Q: The target is a thioredoxin-dependent peroxiredoxin from Cyanobacteriota, with this sequence: MLTAPPSTTGAGWRYWVPLPPRLELPVGQIPPDFALGDVTYQRTMRLANWRGKQPVVLVFCRIAAAIAYSPQRHTHLVAIDEAYDQFRNAGAEVLAISPQPQRQTQAVVDDLGLSLPLLSDPTGGVFRAYYTGQALGAPLPAQFLLDAQGRLRYCHLFSLLHPVAPPATLLAALEQL

The starting design is a 63-residue minibinder: GYEEEYKLAVKNGKKVYKRKFKEEGDDDDSDDELEKMVKNFIPLLDDKEFKEFLKFVTEEAKQ

In silico complex, binder last:
């Protein structure tokens, strides 16, 4: 999936302290296209299908294979899902992306009762193409807003002080299109 | 239990972040910001990752 964890010997401390990636997608340009399986609705979802039709909110999620350790692990995804109708009423589609295989991703949809599309990127290729960054060998969360022409208008990458853009921030960005 | 491990992870994580962020030139970080940084990172971790993180910060805090 992502690179294997480094050895704990030597200067591996950067593996344990997440730093933002040095690259970011340019605002105003069309970001990389992709096609991924949508496990909520059992279909293949291609990002470019929305181009020329409506804005898209992309929500890259760091989803573990099991939910058991911390209920707070999915708080942001649940909040986005609770706001899903607000995004739809404002004219946007919301696509969430999981780094887990389809089976594990399906379990998240079922356990949380999600209504939004949750897509599976098990190779991590779409996470890497969007430069979301990583910690401990797994991708970090990130949020993007594409306008109706498919151009990137808003990007929030994970940071330790501002881990995620909450639904209100994303809705405000959508309003400003 | 988890509560005790969480408290230890926050305590030692703050010490490690303080050291590492000083090395990167970020000496403007208060204890409250360092604590917030650790508390924002821990929810990203599954059980295995959390145990590895706790072990790491506990060992590094002893330096």

Where do the two meet?

A: The binder's three helices cover a largely hydrophobic site. It includes the target's Trp13, Trp16, Val17 and Pro18, along with loops carrying Leu136, Phe158, Leu160 and Leu161. The target's Arg14, Arg62 and Tyr69 offer polar partners. The structures and binding effects here are all computed, so they are presumably reasonable guesses, but none is a measurement.

Q: Each round edits the best design so far, beginning with that minibinder. What does Lys36Ile do?

A: Lys36, on the binder's second helix, only grazes the target's Leu160 and Leu161. The variant is a better predicted binder, and the edit is carried forward. Ile36 rests against target Leu161, as does the binder's Glu33 now. A compact hydrophobic side chain probably suits this leucine surface better than a flexible, charged one.

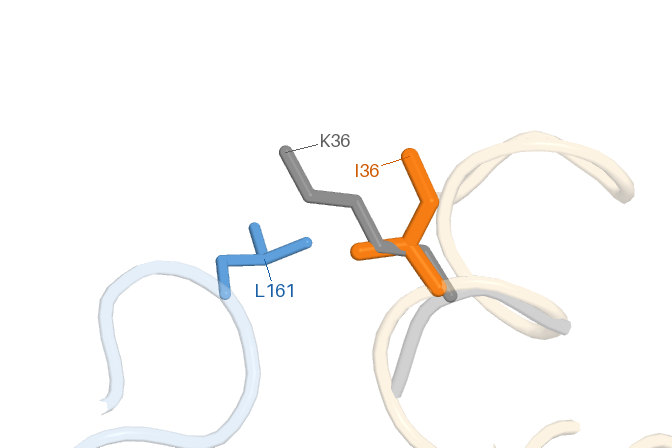
Lys36Ile beside target Leu161, with the old side chain in gray, the new one in orange and the target in blue. Throughout, dashed lines are the polar contacts of just the one model drawn; the description keeps to bonds found in a majority of the models.

Q: What about Phe41Trp, on the same helix?

A: Phe41 lies against the target's Trp16, Pro18, Ala135 and Leu160. The edit is predicted to be very damaging. Tryptophan trades target Trp16 and Leu160 for Arg62, Leu136, Leu140 and Phe158, while the binder's Leu44 loses its packing against Arg62. The larger ring may intrude on its neighbour's space, so touching more of the target need not help.

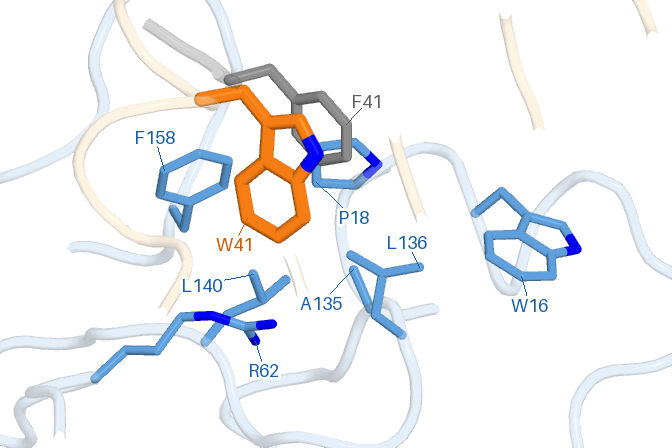
Phe41Trp among target Trp16, Pro18, Arg62, Leu136 and Phe158.

Q: And Phe41Ile?

A: This takes away the same ring, which spans the target from Trp16 to Leu160. The result is a poorer predicted binder. Ile41 reaches only target Trp13, and other contacts rearrange, with the binder's Tyr17 moving from target Val17 to Trp13. Isoleucine branches close to the backbone, and that shape may keep it out of the original pocket.

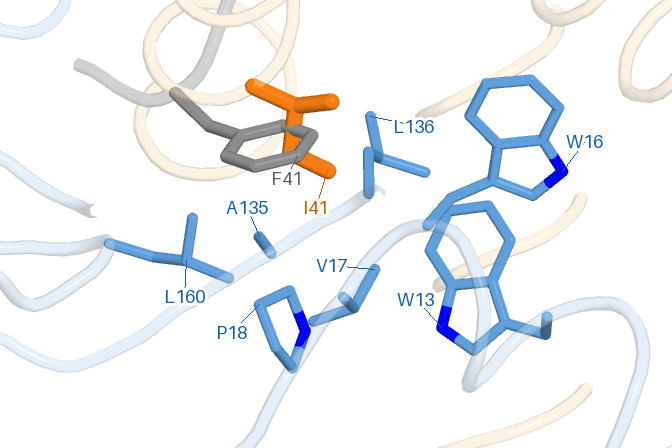
Phe41Ile with target Trp13, Trp16, Pro18 and Leu160.

Q: How does Asn40Gln fare?

A: Asn40, in the second helix, hydrogen-bonds to the backbone of target Leu160 and touches Pro163. Glutamine makes a far poorer predicted binder, and the complex can no longer be modelled reliably. The amide is retained, but an extra methylene plausibly puts it out of position for that bond.

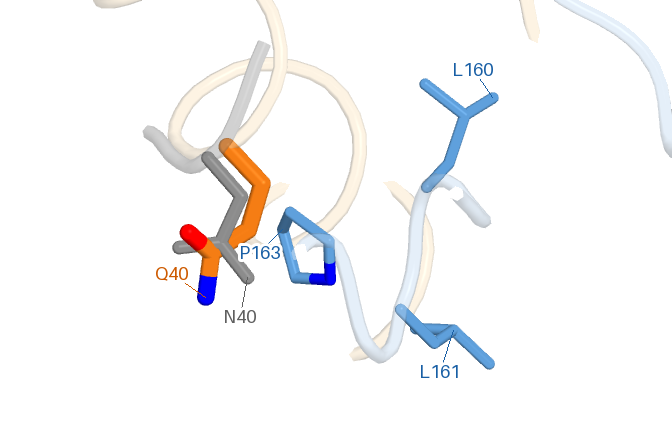
Asn40Gln near target Leu160, Leu161 and Pro163.

Q: What happens with Asn40Thr?

A: Here a hydroxyl side chain replaces the amide that bonds to the target's Leu160 backbone. It is predicted to be severely damaging, with no dependable placement of the binder. Threonine can form hydrogen bonds, but may be too short to make this one.

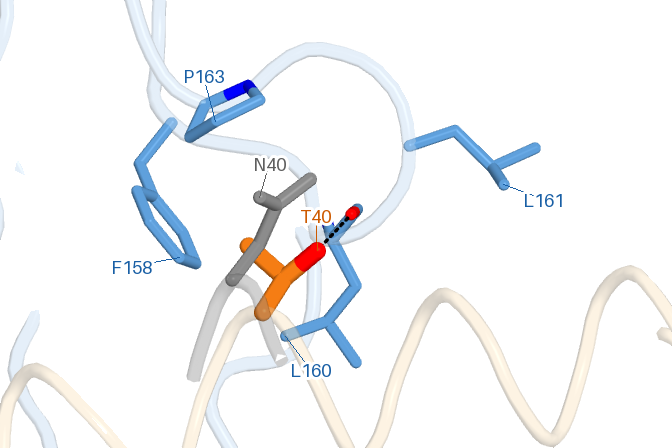
Asn40Thr with target Phe158, Leu160 and Pro163.

Q: What does Tyr2Met do in the first helix?

A: Tyr2 has no consistent contact with the target in this design. The edit is predicted to be tolerated, with essentially no change, and is not kept. Methionine finds no steady partner either, which probably explains the indifference.

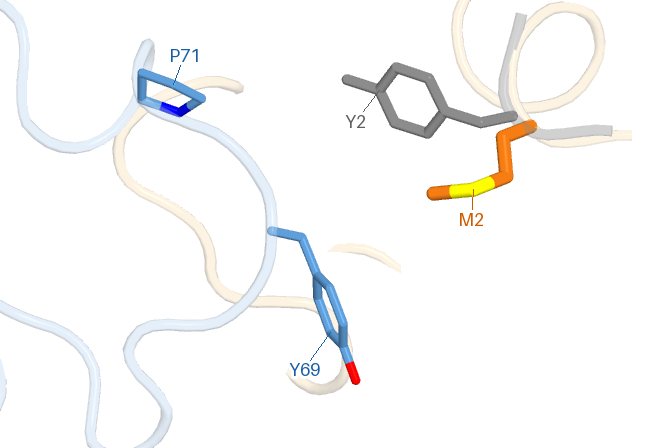
Tyr2Met with target Tyr69 and Pro71.

Q: And Phe21Tyr, further along that helix?

A: Phe21 leans on target Leu160. Adding a hydroxyl gives a poorer predicted binder. Tyr21 leaves Leu160, touching target Val17 and hydrogen-bonding to the backbone of Pro18 instead. The new bond apparently does not repay the lost hydrophobic contact and the cost of taking a hydroxyl out of water.

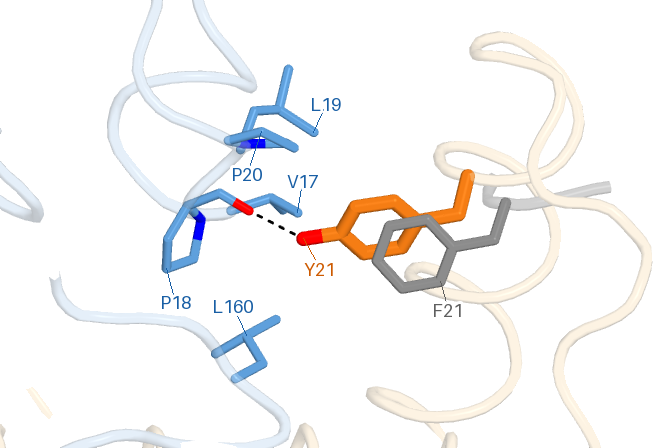
Phe21Tyr beside target Val17, Pro18 and Leu160.

Q: What comes of Leu45Ile?

A: Leu45 sits in the loop between the second and third helices. It touches target Leu136, and its backbone hydrogen-bonds to target Arg73. The swap is predicted to be highly damaging, and the binding arrangement becomes uncertain. The two residues are equal in size, so branching nearer the backbone may disturb the loop's shape or fit.

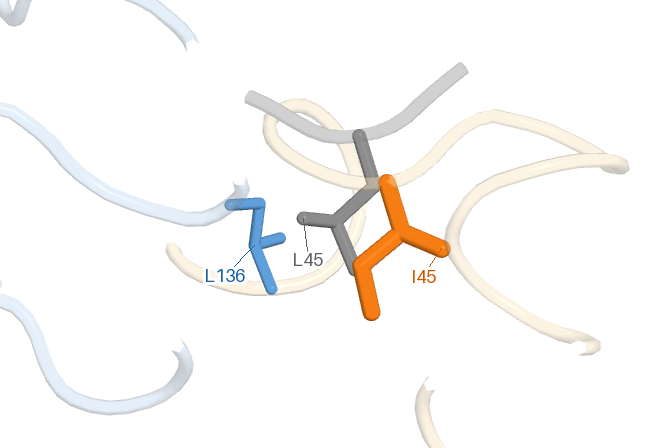
Leu45Ile next to target Leu136.

Q: What about reversing a charge with Glu52Lys?

A: Glu52, on the third helix, lies against target Trp16. The variant is a poorer predicted binder. Lys52 still touches Trp16, though the binder's Tyr17 loses target Val17. Positive charge may be unwelcome at a site bearing several arginines, but the contacts give no clear explanation.

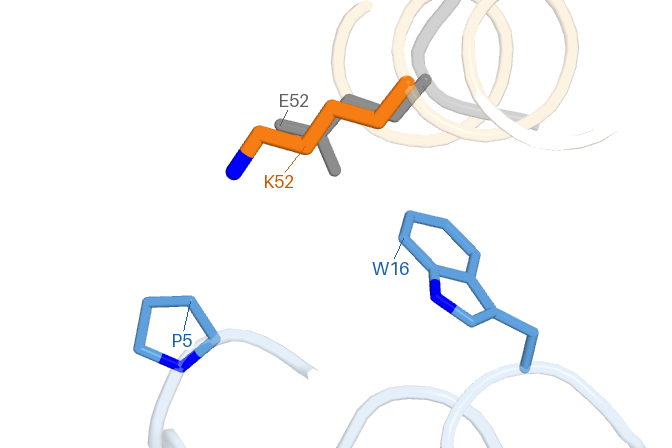
Glu52Lys with target Pro5 and Trp16.

Q: How does Glu49Gln turn out?

A: Glu49, also on the third helix, touches target Leu136. Its salt bridge to target Arg62 in the starting design is absent from the best design so far. The edit is predicted to be advantageous and is kept, giving Lys36Ile+Glu49Gln. Gln49 hydrogen-bonds to the backbone of Leu136, and the binder's Phe41 now touches that leucine too. The likely reason is that an amide can donate a hydrogen bond to a backbone carbonyl, which a carboxylate cannot.

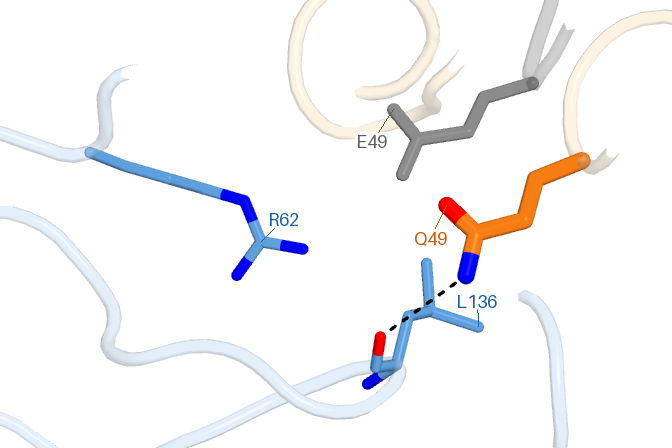
Glu49Gln beside target Arg62 and Leu136.

Q: What does Phe56Ile do to that design?

A: Phe56, on the third helix, contacts both Trp13 and Trp16 of the target. Isoleucine yields a poorer predicted binder. It keeps Trp16 but loses Trp13, suggesting that the broad aromatic ring is what bridges the two tryptophans.

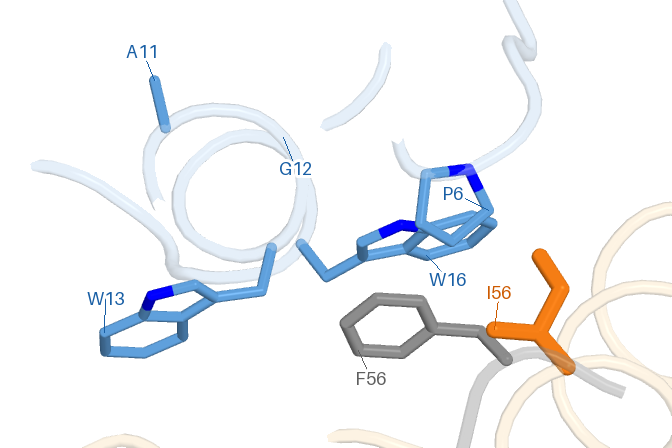
Phe56Ile with target Trp13 and Trp16.

Q: And Phe41Asn?

A: Phe41 now sits among the target's Trp16, Pro18, Leu136 and Leu160. Asparagine is predicted to be very damaging, and no trustworthy arrangement of the complex emerges. A small polar amide is presumably a bad match for such nonpolar surroundings.

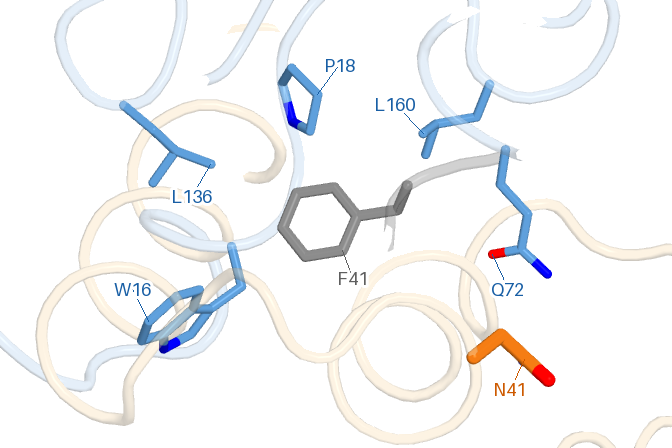
Phe41Asn, laid onto the earlier design's pose, with target Trp16, Pro18, Leu136 and Leu160.

Q: What happens in the round with Glu33Phe?

A: Glu33, on the second helix, touches target Leu161. The variant is a much poorer predicted binder. Phe33 touches the same leucine, so the contacts do not account for the drop. Putting a hydrophobic residue beside a hydrophobic one is no guarantee of a gain.

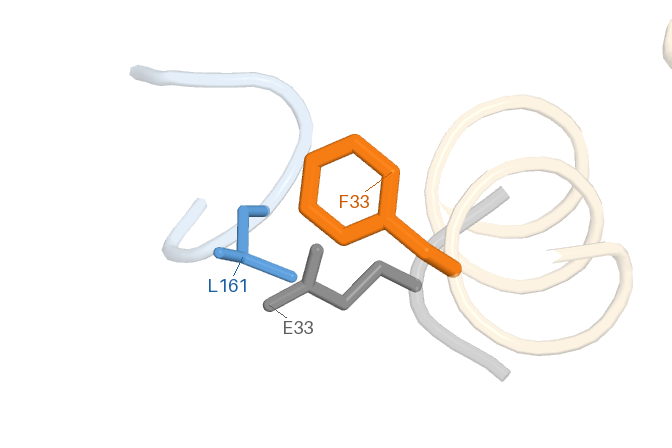
Glu33Phe beside target Leu161.

Q: How does Glu52Lys behave now that Gln49 is present?

A: Glu52 still rests on target Trp16. This time the edit is predicted to be severely damaging. Lys52 has no lasting target contact, the binder's Phe21 loses target Val17, and its Leu44 loses target Leu140. With the negative charge at position 49 already gone, reversing another nearby may cost more.

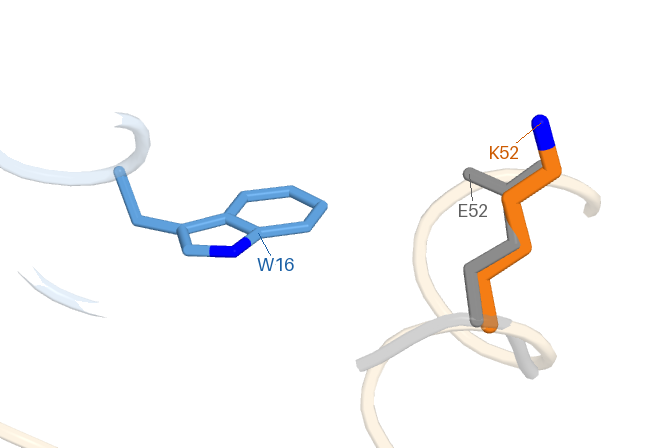
Glu52Lys with target Trp16.

Q: What about Met37Trp?

A: Met37, on the second helix, lies across the target's Leu160 and Leu161. Tryptophan makes a far poorer predicted binder, one that cannot be placed on the target with confidence. A rigid double ring probably does not fit where the slim, flexible methionine does.

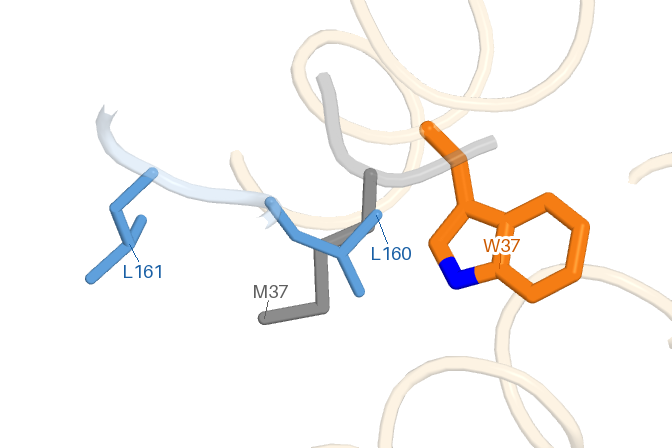
Met37Trp beside target Leu160 and Leu161.

Q: And Asn40Tyr?

A: Asn40 still bonds to the backbone of target Leu160 and touches Pro163. The edit is predicted to be highly damaging, leaving the binder's position unresolved. Together with glutamine and threonine, this suggests that the bond depends on asparagine's particular length and geometry.

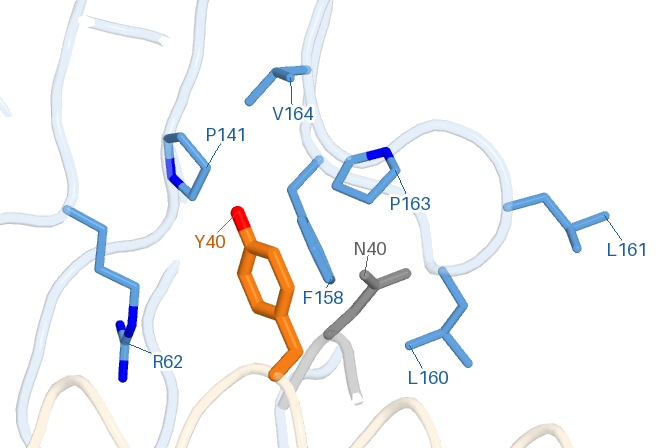
Asn40Tyr among target Arg62, Phe158, Leu160 and Pro163.

Q: What does Gln49Lys do?

A: Gln49 hydrogen-bonds to the target's Leu136 backbone. With lysine, the design is a much poorer predicted binder. Lys49 touches Leu136 without that bond, and the whole binder shifts. Its Tyr17 loses target Trp16 and Val17, its Lys20 leaves target Trp13, and its Glu60 meets Trp13 instead. The lost bond and repulsion from nearby target Arg62 could both contribute.

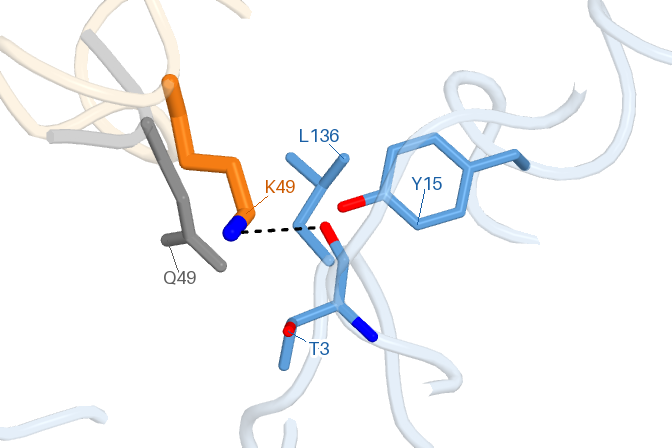
Gln49Lys with target Thr3, Tyr15 and Leu136.

Q: How does Phe41Leu fare?

A: Phe41 contacts the target's Trp16, Pro18, Leu136 and Leu160. Leucine gives a better predicted binder and is carried forward. Leu41 keeps only Trp16 and Pro18, while the binder's Tyr2 gains a hydrogen bond from its backbone to target Tyr69 and touches Ser70 and Pro71. Leucine is hydrophobic, smaller than phenylalanine and branched further out than isoleucine, so it may let the binder settle differently while still occupying the pocket.

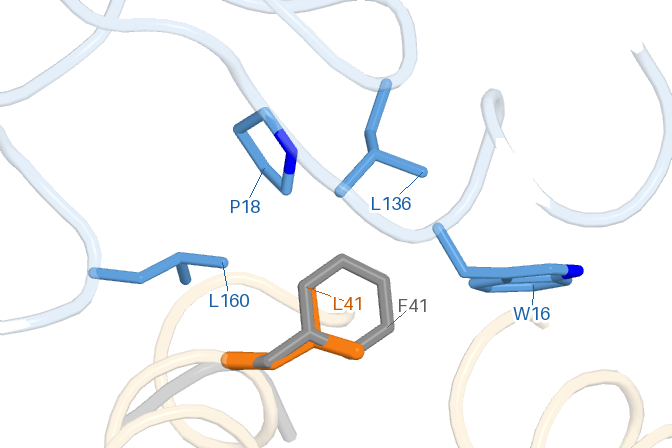
Phe41Leu among target Trp16, Pro18, Leu136 and Leu160.

Q: What about Asp47Leu?

A: Asp47, early in the third helix, touches target Ala68 and Tyr69, hydrogen-bonds to the Tyr69 backbone and forms a salt bridge with target Arg73. The edit is predicted to be damaging. Leu47 retains only a contact with Tyr69. The binder's Leu41 gains target Leu160, but its Tyr2 loses the contacts it has just acquired. Aspartate's polar bonds probably help hold this part of the target against the binder.

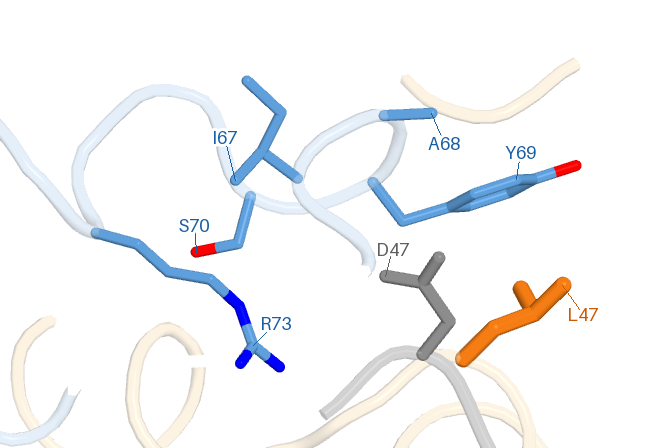
Asp47Leu beside target Ala68, Tyr69 and Arg73.

Q: Which design comes out best overall?

A: Lys36Ile+Phe41Leu+Glu49Gln, a far better predicted binder than the start, with a confidently modelled interface. Its sequence is: GYEEEYKLAVKNGKKVYKRKFKEEGDDDDSDDELEIMVKNLIPLLDDKQFKEFLKFVTEEAKQ

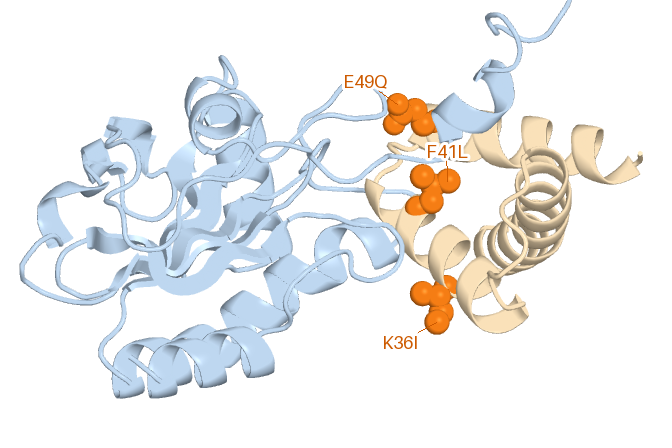
The whole final complex, with the target in pale blue, the binder in pale orange and the side chains of Ile36, Leu41 and Gln49 as orange spheres.

Q: What does this target want from a binder?

A: The predictions favor hydrophobic side chains of well-matched size and shape. The binder's Ile36 and Met37 cover the target's Leu160 and Leu161 patch, Leu41 meets target Trp16 and Pro18, and Phe56 spans target Trp13 and Trp16. Phenylalanine is preferred to tyrosine at binder position 21, and leucine to isoleucine at 45. The binder's Leu44 also sits centrally, against target Pro18, Arg62 and Phe158, though no edit tests it.

They also favor precisely placed polar groups that bond to the target's backbone: Asn40 to Leu160, a neutral Gln49 to Leu136, and Asp47 to Tyr69, with its salt bridge to target Arg73.

On the binder, they argue against tryptophan at 37 or 41, isoleucine or asparagine at 41, lysine at 49 or 52, and trading Glu33 or Asp47 for the hydrophobic residues tried. Asn40 looks best left alone, since every replacement tried there is a far poorer predicted binder.